Point mutations in a minibinder against an ABM domain-containing protein

Target, an ABM domain-containing protein: MIVVANRVPVTKGYEREFEKRFDHRLSVVERMPGFIRNEILRPIQGDYYILMTHWESQETFEAWTQSEEFKQVHASMAPKEMCPGPNGFEIHEVILVSEKRP

Starting binder, 75 residues: SKSSYFFSGFIKALAVTYVREGKQETVEYIKEVLRQVDKEDALVNLKFLAEFIEENKLGEKGEEFLSFLEEVANE

Modelled complex:
């Protein structure tokens, strides 16, 4: 299981407009083989959002990046004023999961 | 105009994929995208990609990916 983190700087004052871009638009990736979960993290302290996507394997993530569905999602780009970049980009393997017990 | 958000995360994801798989399909796809983007924005994002390749030590395959994309930017 892997986690892909896309760290997105967002210009001050554009937070609400940025967050609206995630309404129903994420449904395509949710159907991809090996997709597990998507989380969108708003900074409480810090300078950027984190778009965190969980995959069964790096192979399933890479297959997503080569798919027509990936192209479809990325055809609608945010304005430069909202998202000036550069983004951070990190891939981590999950080596331990611990959850709150019932 | 198109966002650096699109290129910065998007290109990096494809770079990682190319380094592992080495598929020409990955290169051809992003070349077509770069041809449709304002040249100044394309060059800025290739600079960001070069920095990412170095920082993450993607090696010869990473540099190879970058060089393919730079061909389009110089057209």
């Amino acid at each position: 299981m892997i986690v892909v983190a896309n760290r997105v700087p967002v210009t001050k004052g554009y937070e609400r407009e940025f967050e609206k871009r995630f309404d129903h638009r994420l449904s395509v990736v949710e159907r991809m083989p090996g997709f597990i979960r998507n989380e969108i993290l708003r900074p409480i302290q810090g300078d950027y959002y984190i778009l965190m996507t969980h995959w069964e394997s790096q192979e399933t993530f890479e297959a997503w990046t080569q798919s027509e569905e990936f192209k479809q999602v990325h055809a609608s780009m945010a304005p430069k004023e909202m998202c000036p970049g550069p983004n951070g980009f990190e891939i981590h393997e999950v080596i331990l999961v611990s959850e709150k017990r019932p | 105009s198109k966002s650096s958000y699109f290129f910065s995360g998007f290109i990096k994801a494809l770079a990682v994929t190319y380094v592992r798989e080495g598929k020409q399909e990955t290169v051809e796809y992003i070349k077509e995208v770069l041809r449709q983007v304002d040249k100044e924005d394309a060059l800025v994002n290739l600079k960001f990609l070069a920095e990412f390749i170095e920082e993450n030590k993607l090696g010869e395959k990473g540099e190879e990916f970058l060089s393919f994309l730079e061909e389009v930017a110089n057209e």

The site on the target spans a helical stretch from Gln58 to His74, a loop from Met77 to Asn87, and strand residues including Val8, Leu51 and Phe89. The binder lays its first helix across this surface, with further contacts from its N-terminus and its second and third helices. All structures and effects here are computed, so they are plausible predictions that no measurement has checked. Each variant is compared with the template, the best design up to that point, beginning with the starting binder. Mutations are always in the binder.

Arg20→Ser, in the first helix, is predicted to be neutral. The arginine lies against target Gln58 and Glu62 and forms salt bridges with Glu59 and Glu62. Serine replaces these with a hydrogen bond to Glu62, and contacts around the binder's N-terminus shift as well. The salt bridges seem to add little, perhaps because water competes well for the charged groups. The template keeps Arg20.

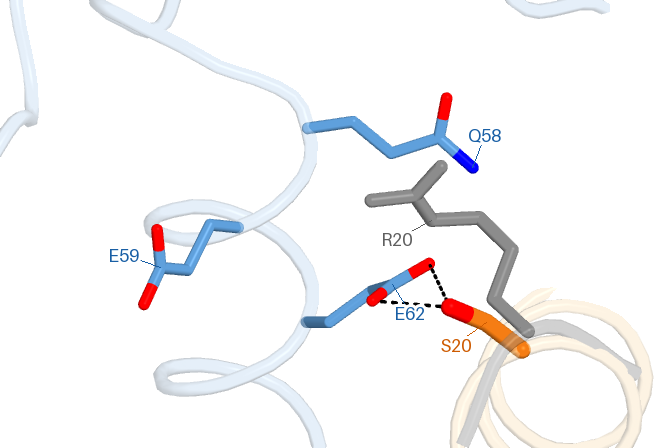
Arg20→Ser beside target Gln58, Glu59 and Glu62, with the old side chain in gray, the new one in orange and target residues in blue. Only one of the repeated predictions is pictured each time, with dashes for its possible hydrogen bonds; the discussion ignores those that don't recur across predictions.

Phe10→Val, also in the first helix, is predicted to boost binding greatly. Both side chains rest against target Phe70 and His74, but with valine in place, binder Tyr29 also reaches target Phe70. A likely reading is that the rigid phenyl ring is too bulky here, and that a smaller nonpolar group lets the neighboring parts of the binder settle against the target. This variant becomes the template.

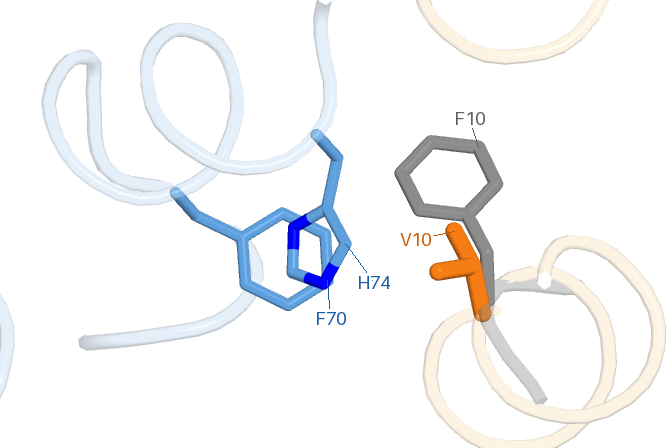
Phe10→Val with target Phe70 and His74.

Thr17→Ile comes out far behind in the prediction. From the first helix, threonine touches target Glu62 and Gln66 and hydrogen-bonds to Thr65. The isoleucine variant has no reliable placement on the target, so its contacts cannot be read. Isoleucine keeps the branched shape but is larger and lacks the hydroxyl, and either difference could matter on this polar patch.

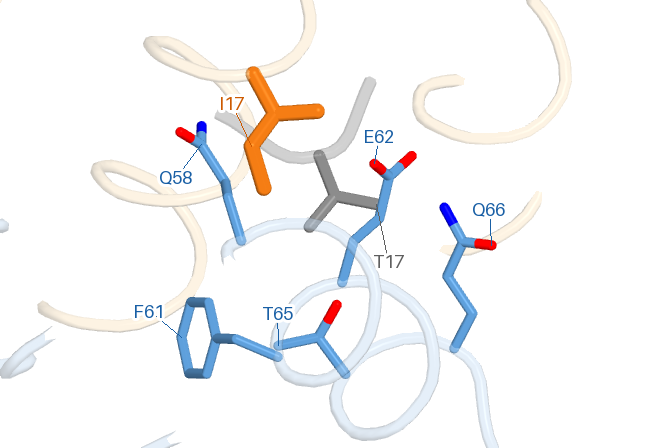
Thr17→Ile among target Glu62, Thr65 and Gln66.

Ala13→Arg is predicted to be strongly deleterious. The alanine methyl, midway along the first helix, sits against target Phe89. Arginine extends to target Phe61 and Phe70 too, and hydrogen-bonds to His74. These extra contacts probably cannot repay the cost of fitting a long side chain into a tight aromatic space, and burying its charge may add to that cost.

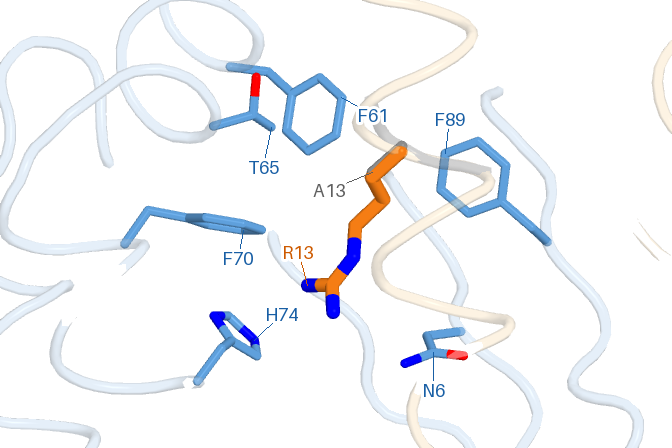
Ala13→Arg with target Phe61, Phe70, His74 and Phe89.

With Phe48→Ala, in the third helix, predicted affinity falls. The phenyl ring covers Pro86 in the target loop, whereas alanine hardly reaches it. Aromatic faces pair well with proline rings, so the loss of that pairing is the likely cause. The mutation is not kept.

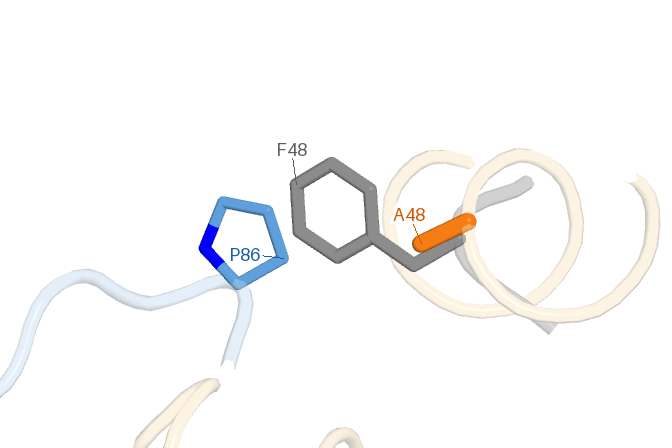
Phe48→Ala next to target Pro86.

Lys23→Asn leaves predicted binding about where it was. The lysine, in the loop after the first helix, only grazes target Gln66, while asparagine forms a hydrogen bond with it. A bond at the rim of an interface often just replaces one to water, which may be why this one earns nothing. Lys23 stays.

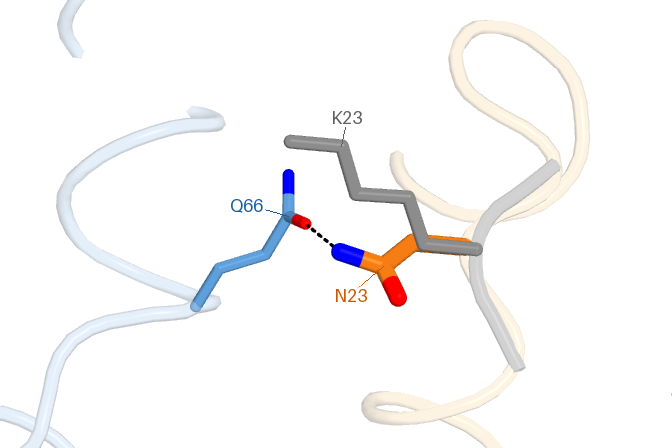
Lys23→Asn near target Gln66.

Gln36→Thr, in the second helix, comes out level with the template in the prediction. Glutamine has no consistent contact with the target, and threonine only brushes target Met77. A hydrogen bond also appears between binder Ser1 and target Glu81, with no evident benefit. Position 36 looks peripheral, and the template is unchanged.

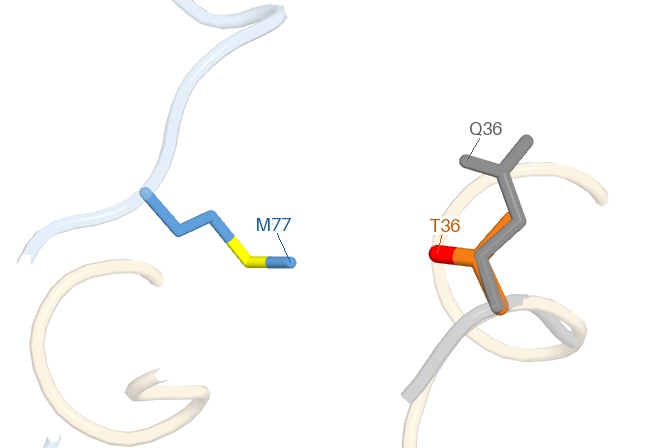
Gln36→Thr near target Met77.

Lys12→Trp is predicted to diminish binding sharply. This first-helix lysine donates a hydrogen bond to the backbone of target Asn87 and lies along target Phe89, a dual role that suits a flexible hydrocarbon chain with an amine at its tip. With tryptophan, the modelled complex is too uncertain to interpret. Presumably the broad indole cannot fit the same space or reach the same backbone carbonyl.

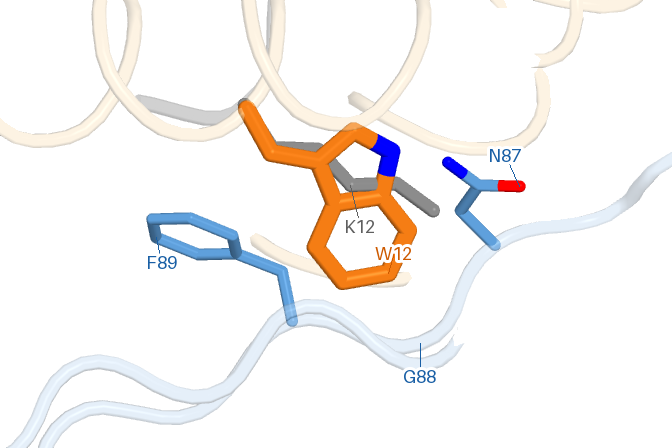
Lys12→Trp with target Asn87, Gly88 and Phe89.

Val16→Ala, a helical turn further along, is predicted to be neutral. Valine makes only glancing contact with target Gln58, Glu62, Phe89 and Ile91, and alanine remains marginally in touch with all but Gln58. There appears to be little packing to lose. The template retains valine.

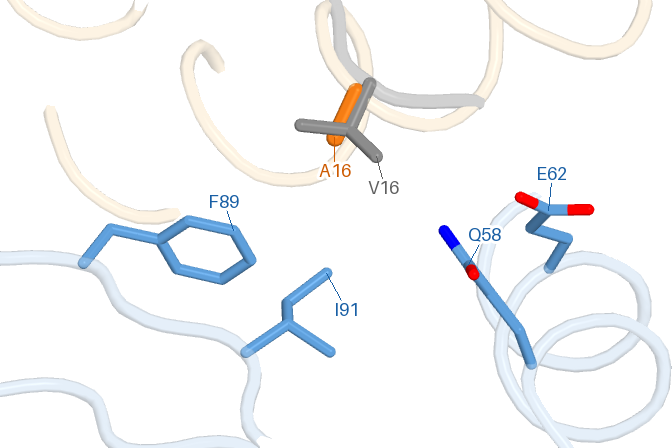
Val16→Ala among target Gln58, Glu62, Phe89 and Ile91.

Thr17→Asn comes out behind in the prediction. Asparagine preserves the hydrogen bond to target Thr65 and the contact with Glu62, but not the contact with Gln66. Nearby, binder Leu14 leaves target Thr65, and binder Glu21 comes against the like-charged target Glu62. The penalty is milder than with isoleucine, which suggests that the hydrogen bond matters and that threonine's compact shape does too.

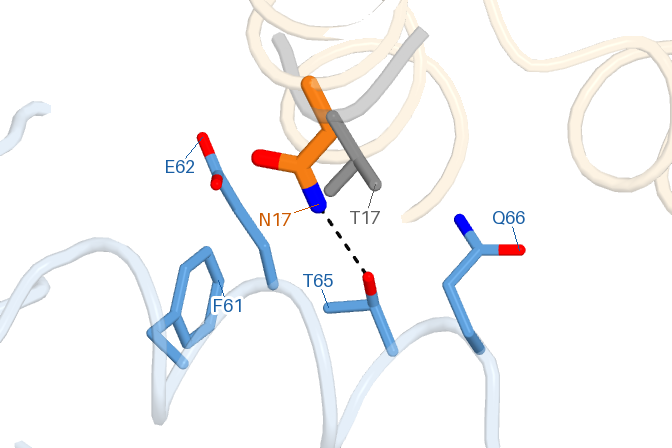
Thr17→Asn with target Phe61, Glu62, Thr65 and Gln66.

With Ser8→Leu, predicted affinity falls steeply. Serine, early in the first helix, sits against target Asn87 and hydrogen-bonds to its backbone. No trustworthy bound arrangement emerges for the leucine variant. Its side chain cannot form that bond and probably needs more room than this close approach to the target loop allows.

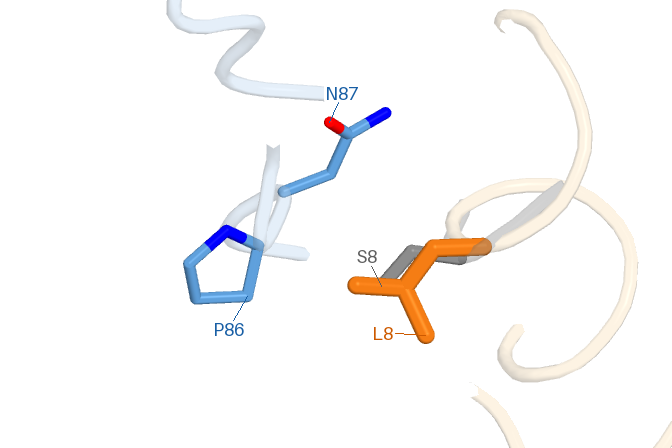
Ser8→Leu beside target Pro86 and Asn87, with the variant laid onto the template's pose.

Phe48→Trp is predicted to be beneficial. Tryptophan keeps the contact with target Pro86 and spreads onto Gly85, where the absence of a side chain leaves the backbone open to a flat ring. Alanine, phenylalanine and tryptophan thus rank in order of size, consistent with a reward for covering more of this loop. Trp48 joins Val10 in the template.

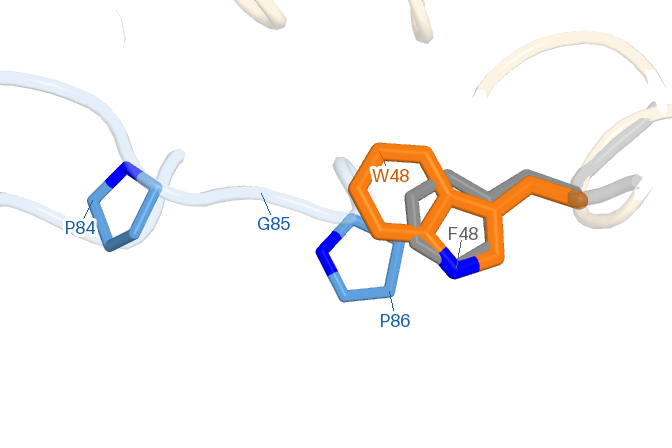
Phe48→Trp with target Pro84, Gly85 and Pro86.

Ala13→Leu is predicted to diminish binding severely. Where alanine meets only target Phe89, leucine also contacts Phe61 and Phe70, and binder Lys23 gains a hydrogen bond to target Gln66. Leucine is uncharged and chemically suited to aromatic neighbors, yet it fares poorly, as arginine does. Size is therefore the likelier shared problem, since a larger residue may prop the helix away from the target.

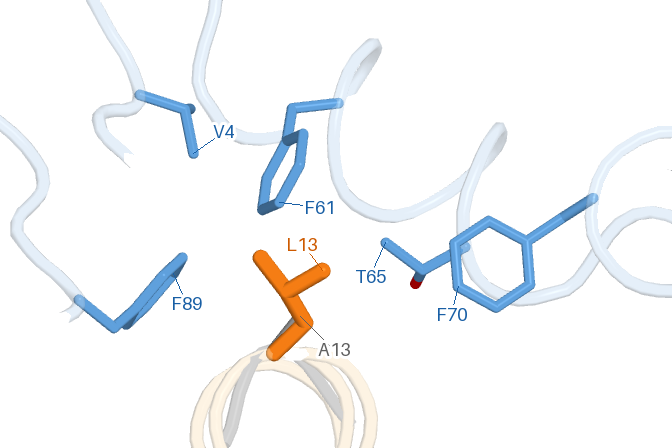
Ala13→Leu among target Phe61, Phe70 and Phe89.

Phe6→Leu makes no appreciable difference to predicted affinity. In the current template this phenylalanine, near the start of the first helix, contacts target Ala78 and Cys83, and its backbone hydrogen-bonds to target Asn87. Leucine only skims target Met77, Ala78 and Cys83, and binder Val37 loses its contact with Met77. The contacts do not explain why these losses are tolerated. Phe6 stays.

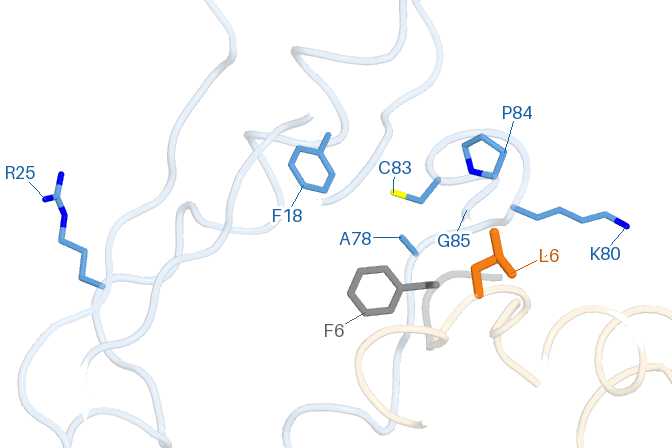
Phe6→Leu with target Ala78, Lys80, Cys83 and Pro84.

Tyr5→Phe is predicted to be neutral. Tyrosine, at the start of the first helix, leans on target Lys80 and Pro84, while phenylalanine lies against target Met77 instead. This end of the binder may have several comparable ways to meet the loop, with no need for the hydroxyl. The template keeps tyrosine.

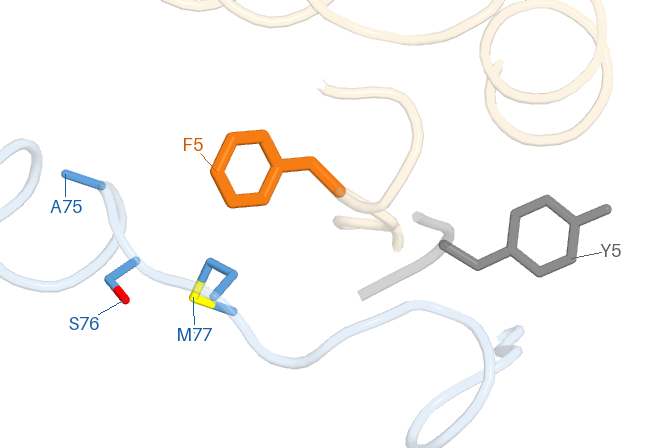
Tyr5→Phe near target Ala75, Ser76 and Met77, with the old binder laid onto the new pose.

Leu14→Val, in the first helix, comes out about even in the prediction. Leucine contacts target Thr65 and Phe70, and the shorter valine keeps only Phe70. Binder Thr26 also trades its hydrogen bond to target Gln66 for simple packing. A nonpolar side chain that reaches Phe70 may be enough here. Leu14 is retained.

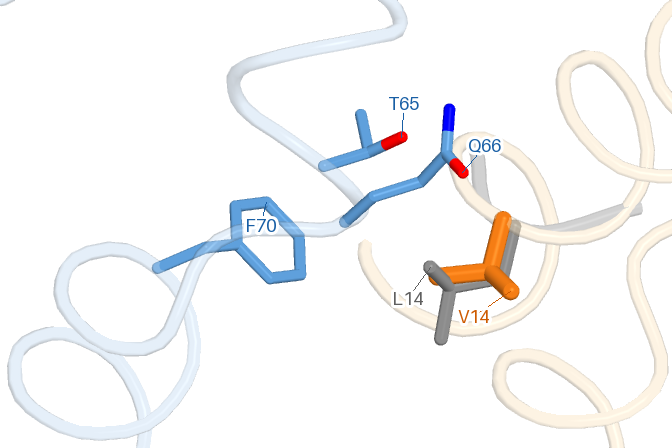
Leu14→Val with target Thr65, Gln66 and Phe70.

With Val10→Met, predicted affinity holds steady. Methionine meets the same target residues as valine, Phe70 and His74. Since a longer side chain is accepted, smallness alone cannot explain valine's advantage over phenylalanine. More likely the position takes a compact or flexible aliphatic group but accommodates a wide, rigid ring poorly. Val10 remains.

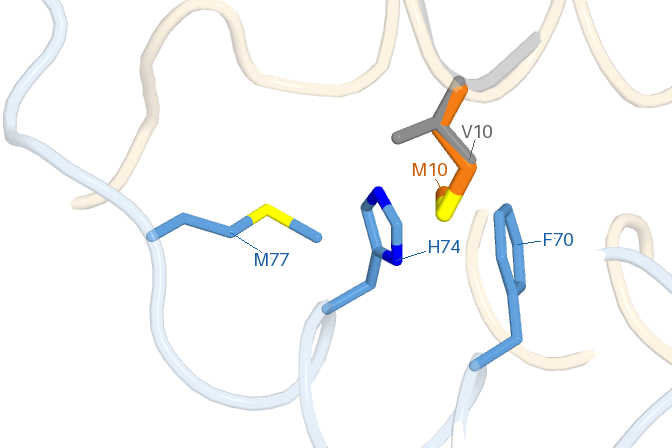
Val10→Met with target Phe70, His74 and Met77.

Thr26→Asn, in the second helix, is predicted to be deleterious. Threonine hydrogen-bonds to target Gln66, while asparagine makes only faint contact with Thr65 and Gln66. Binder Tyr29 and Val37 also lose their packing on target Phe70 and Met77, respectively, although binder Tyr5 gains target Leu51. Because Leu14→Val gives up the same hydrogen bond without penalty, the wider loosening along the second helix may be what counts.

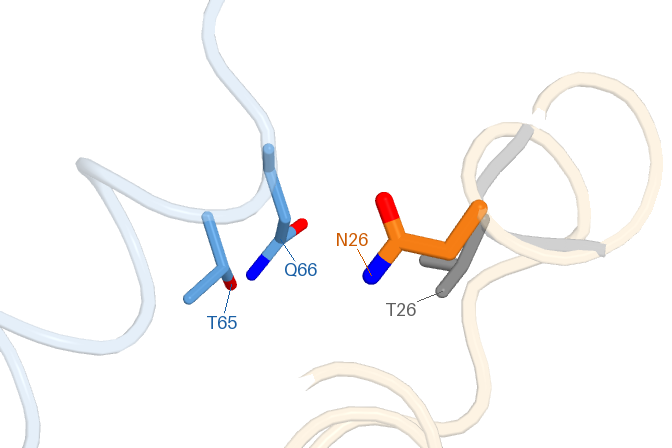
Thr26→Asn beside target Thr65 and Gln66.

Val37→Phe comes out ahead in the prediction. Valine, in the loop after the second helix, rests on target Met77, whereas phenylalanine scarcely touches it, so the contacts do not account for the gain. An effect on the binder's own packing is possible but untested. The mutation is carried forward.

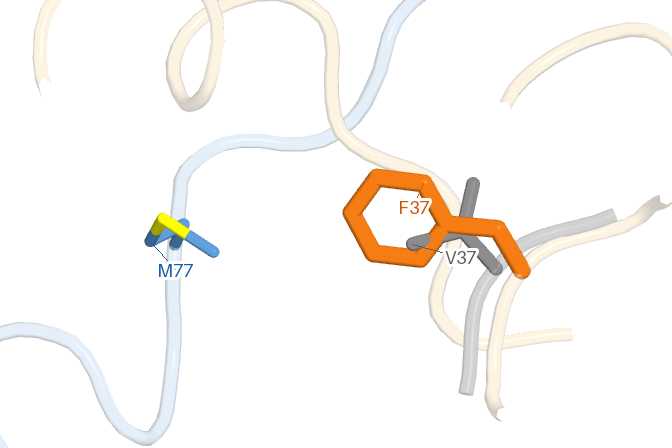
Val37→Phe near target Met77.

The best design of the series combines Phe10→Val, Phe48→Trp and Val37→Phe. It comes out far ahead of the starting binder in the prediction, and its interface is modelled with confidence.

Final binder: SKSSYFFSGVIKALAVTYVREGKQETVEYIKEVLRQFDKEDALVNLKWLAEFIEENKLGEKGEEFLSFLEEVANE

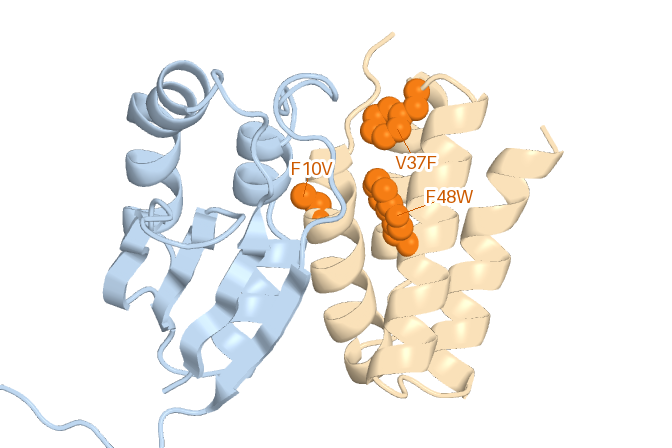
The final complex, with the target in pale blue, the binder in pale orange and the side chains that differ from the start as orange spheres.

Against this target, the predictions favor a closely fitted first helix. It is best served by a small hydrogen-bonding serine at position 8 and a slender lysine at 12, both engaging the backbone of target Asn87, along with alanine at 13 against target Phe89 and threonine at 17 bonded to target Thr65. Binder position 10 prefers an aliphatic side chain, valine or methionine, against target Phe70 and His74. Beyond that helix, the predictions favor threonine at 26 beside target Gln66, a broad aromatic ring at 48 over target Gly85 and Pro86, and, for unclear reasons, phenylalanine at 37.

Binder positions 5, 6, 14, 16, 20, 23 and 36 tolerate the substitutions tried, even where salt bridges or hydrogen bonds come and go. The changes to avoid are bulk at 8, 12 or 13, phenylalanine at 10, isoleucine or asparagine at 17, asparagine at 26, and a small residue at 48. Extra contact is predicted to help where there seems to be room for it, as over the target's Gly85 and Pro86, and to hurt at binder position 13, where the helix already lies close to the target's aromatic residues.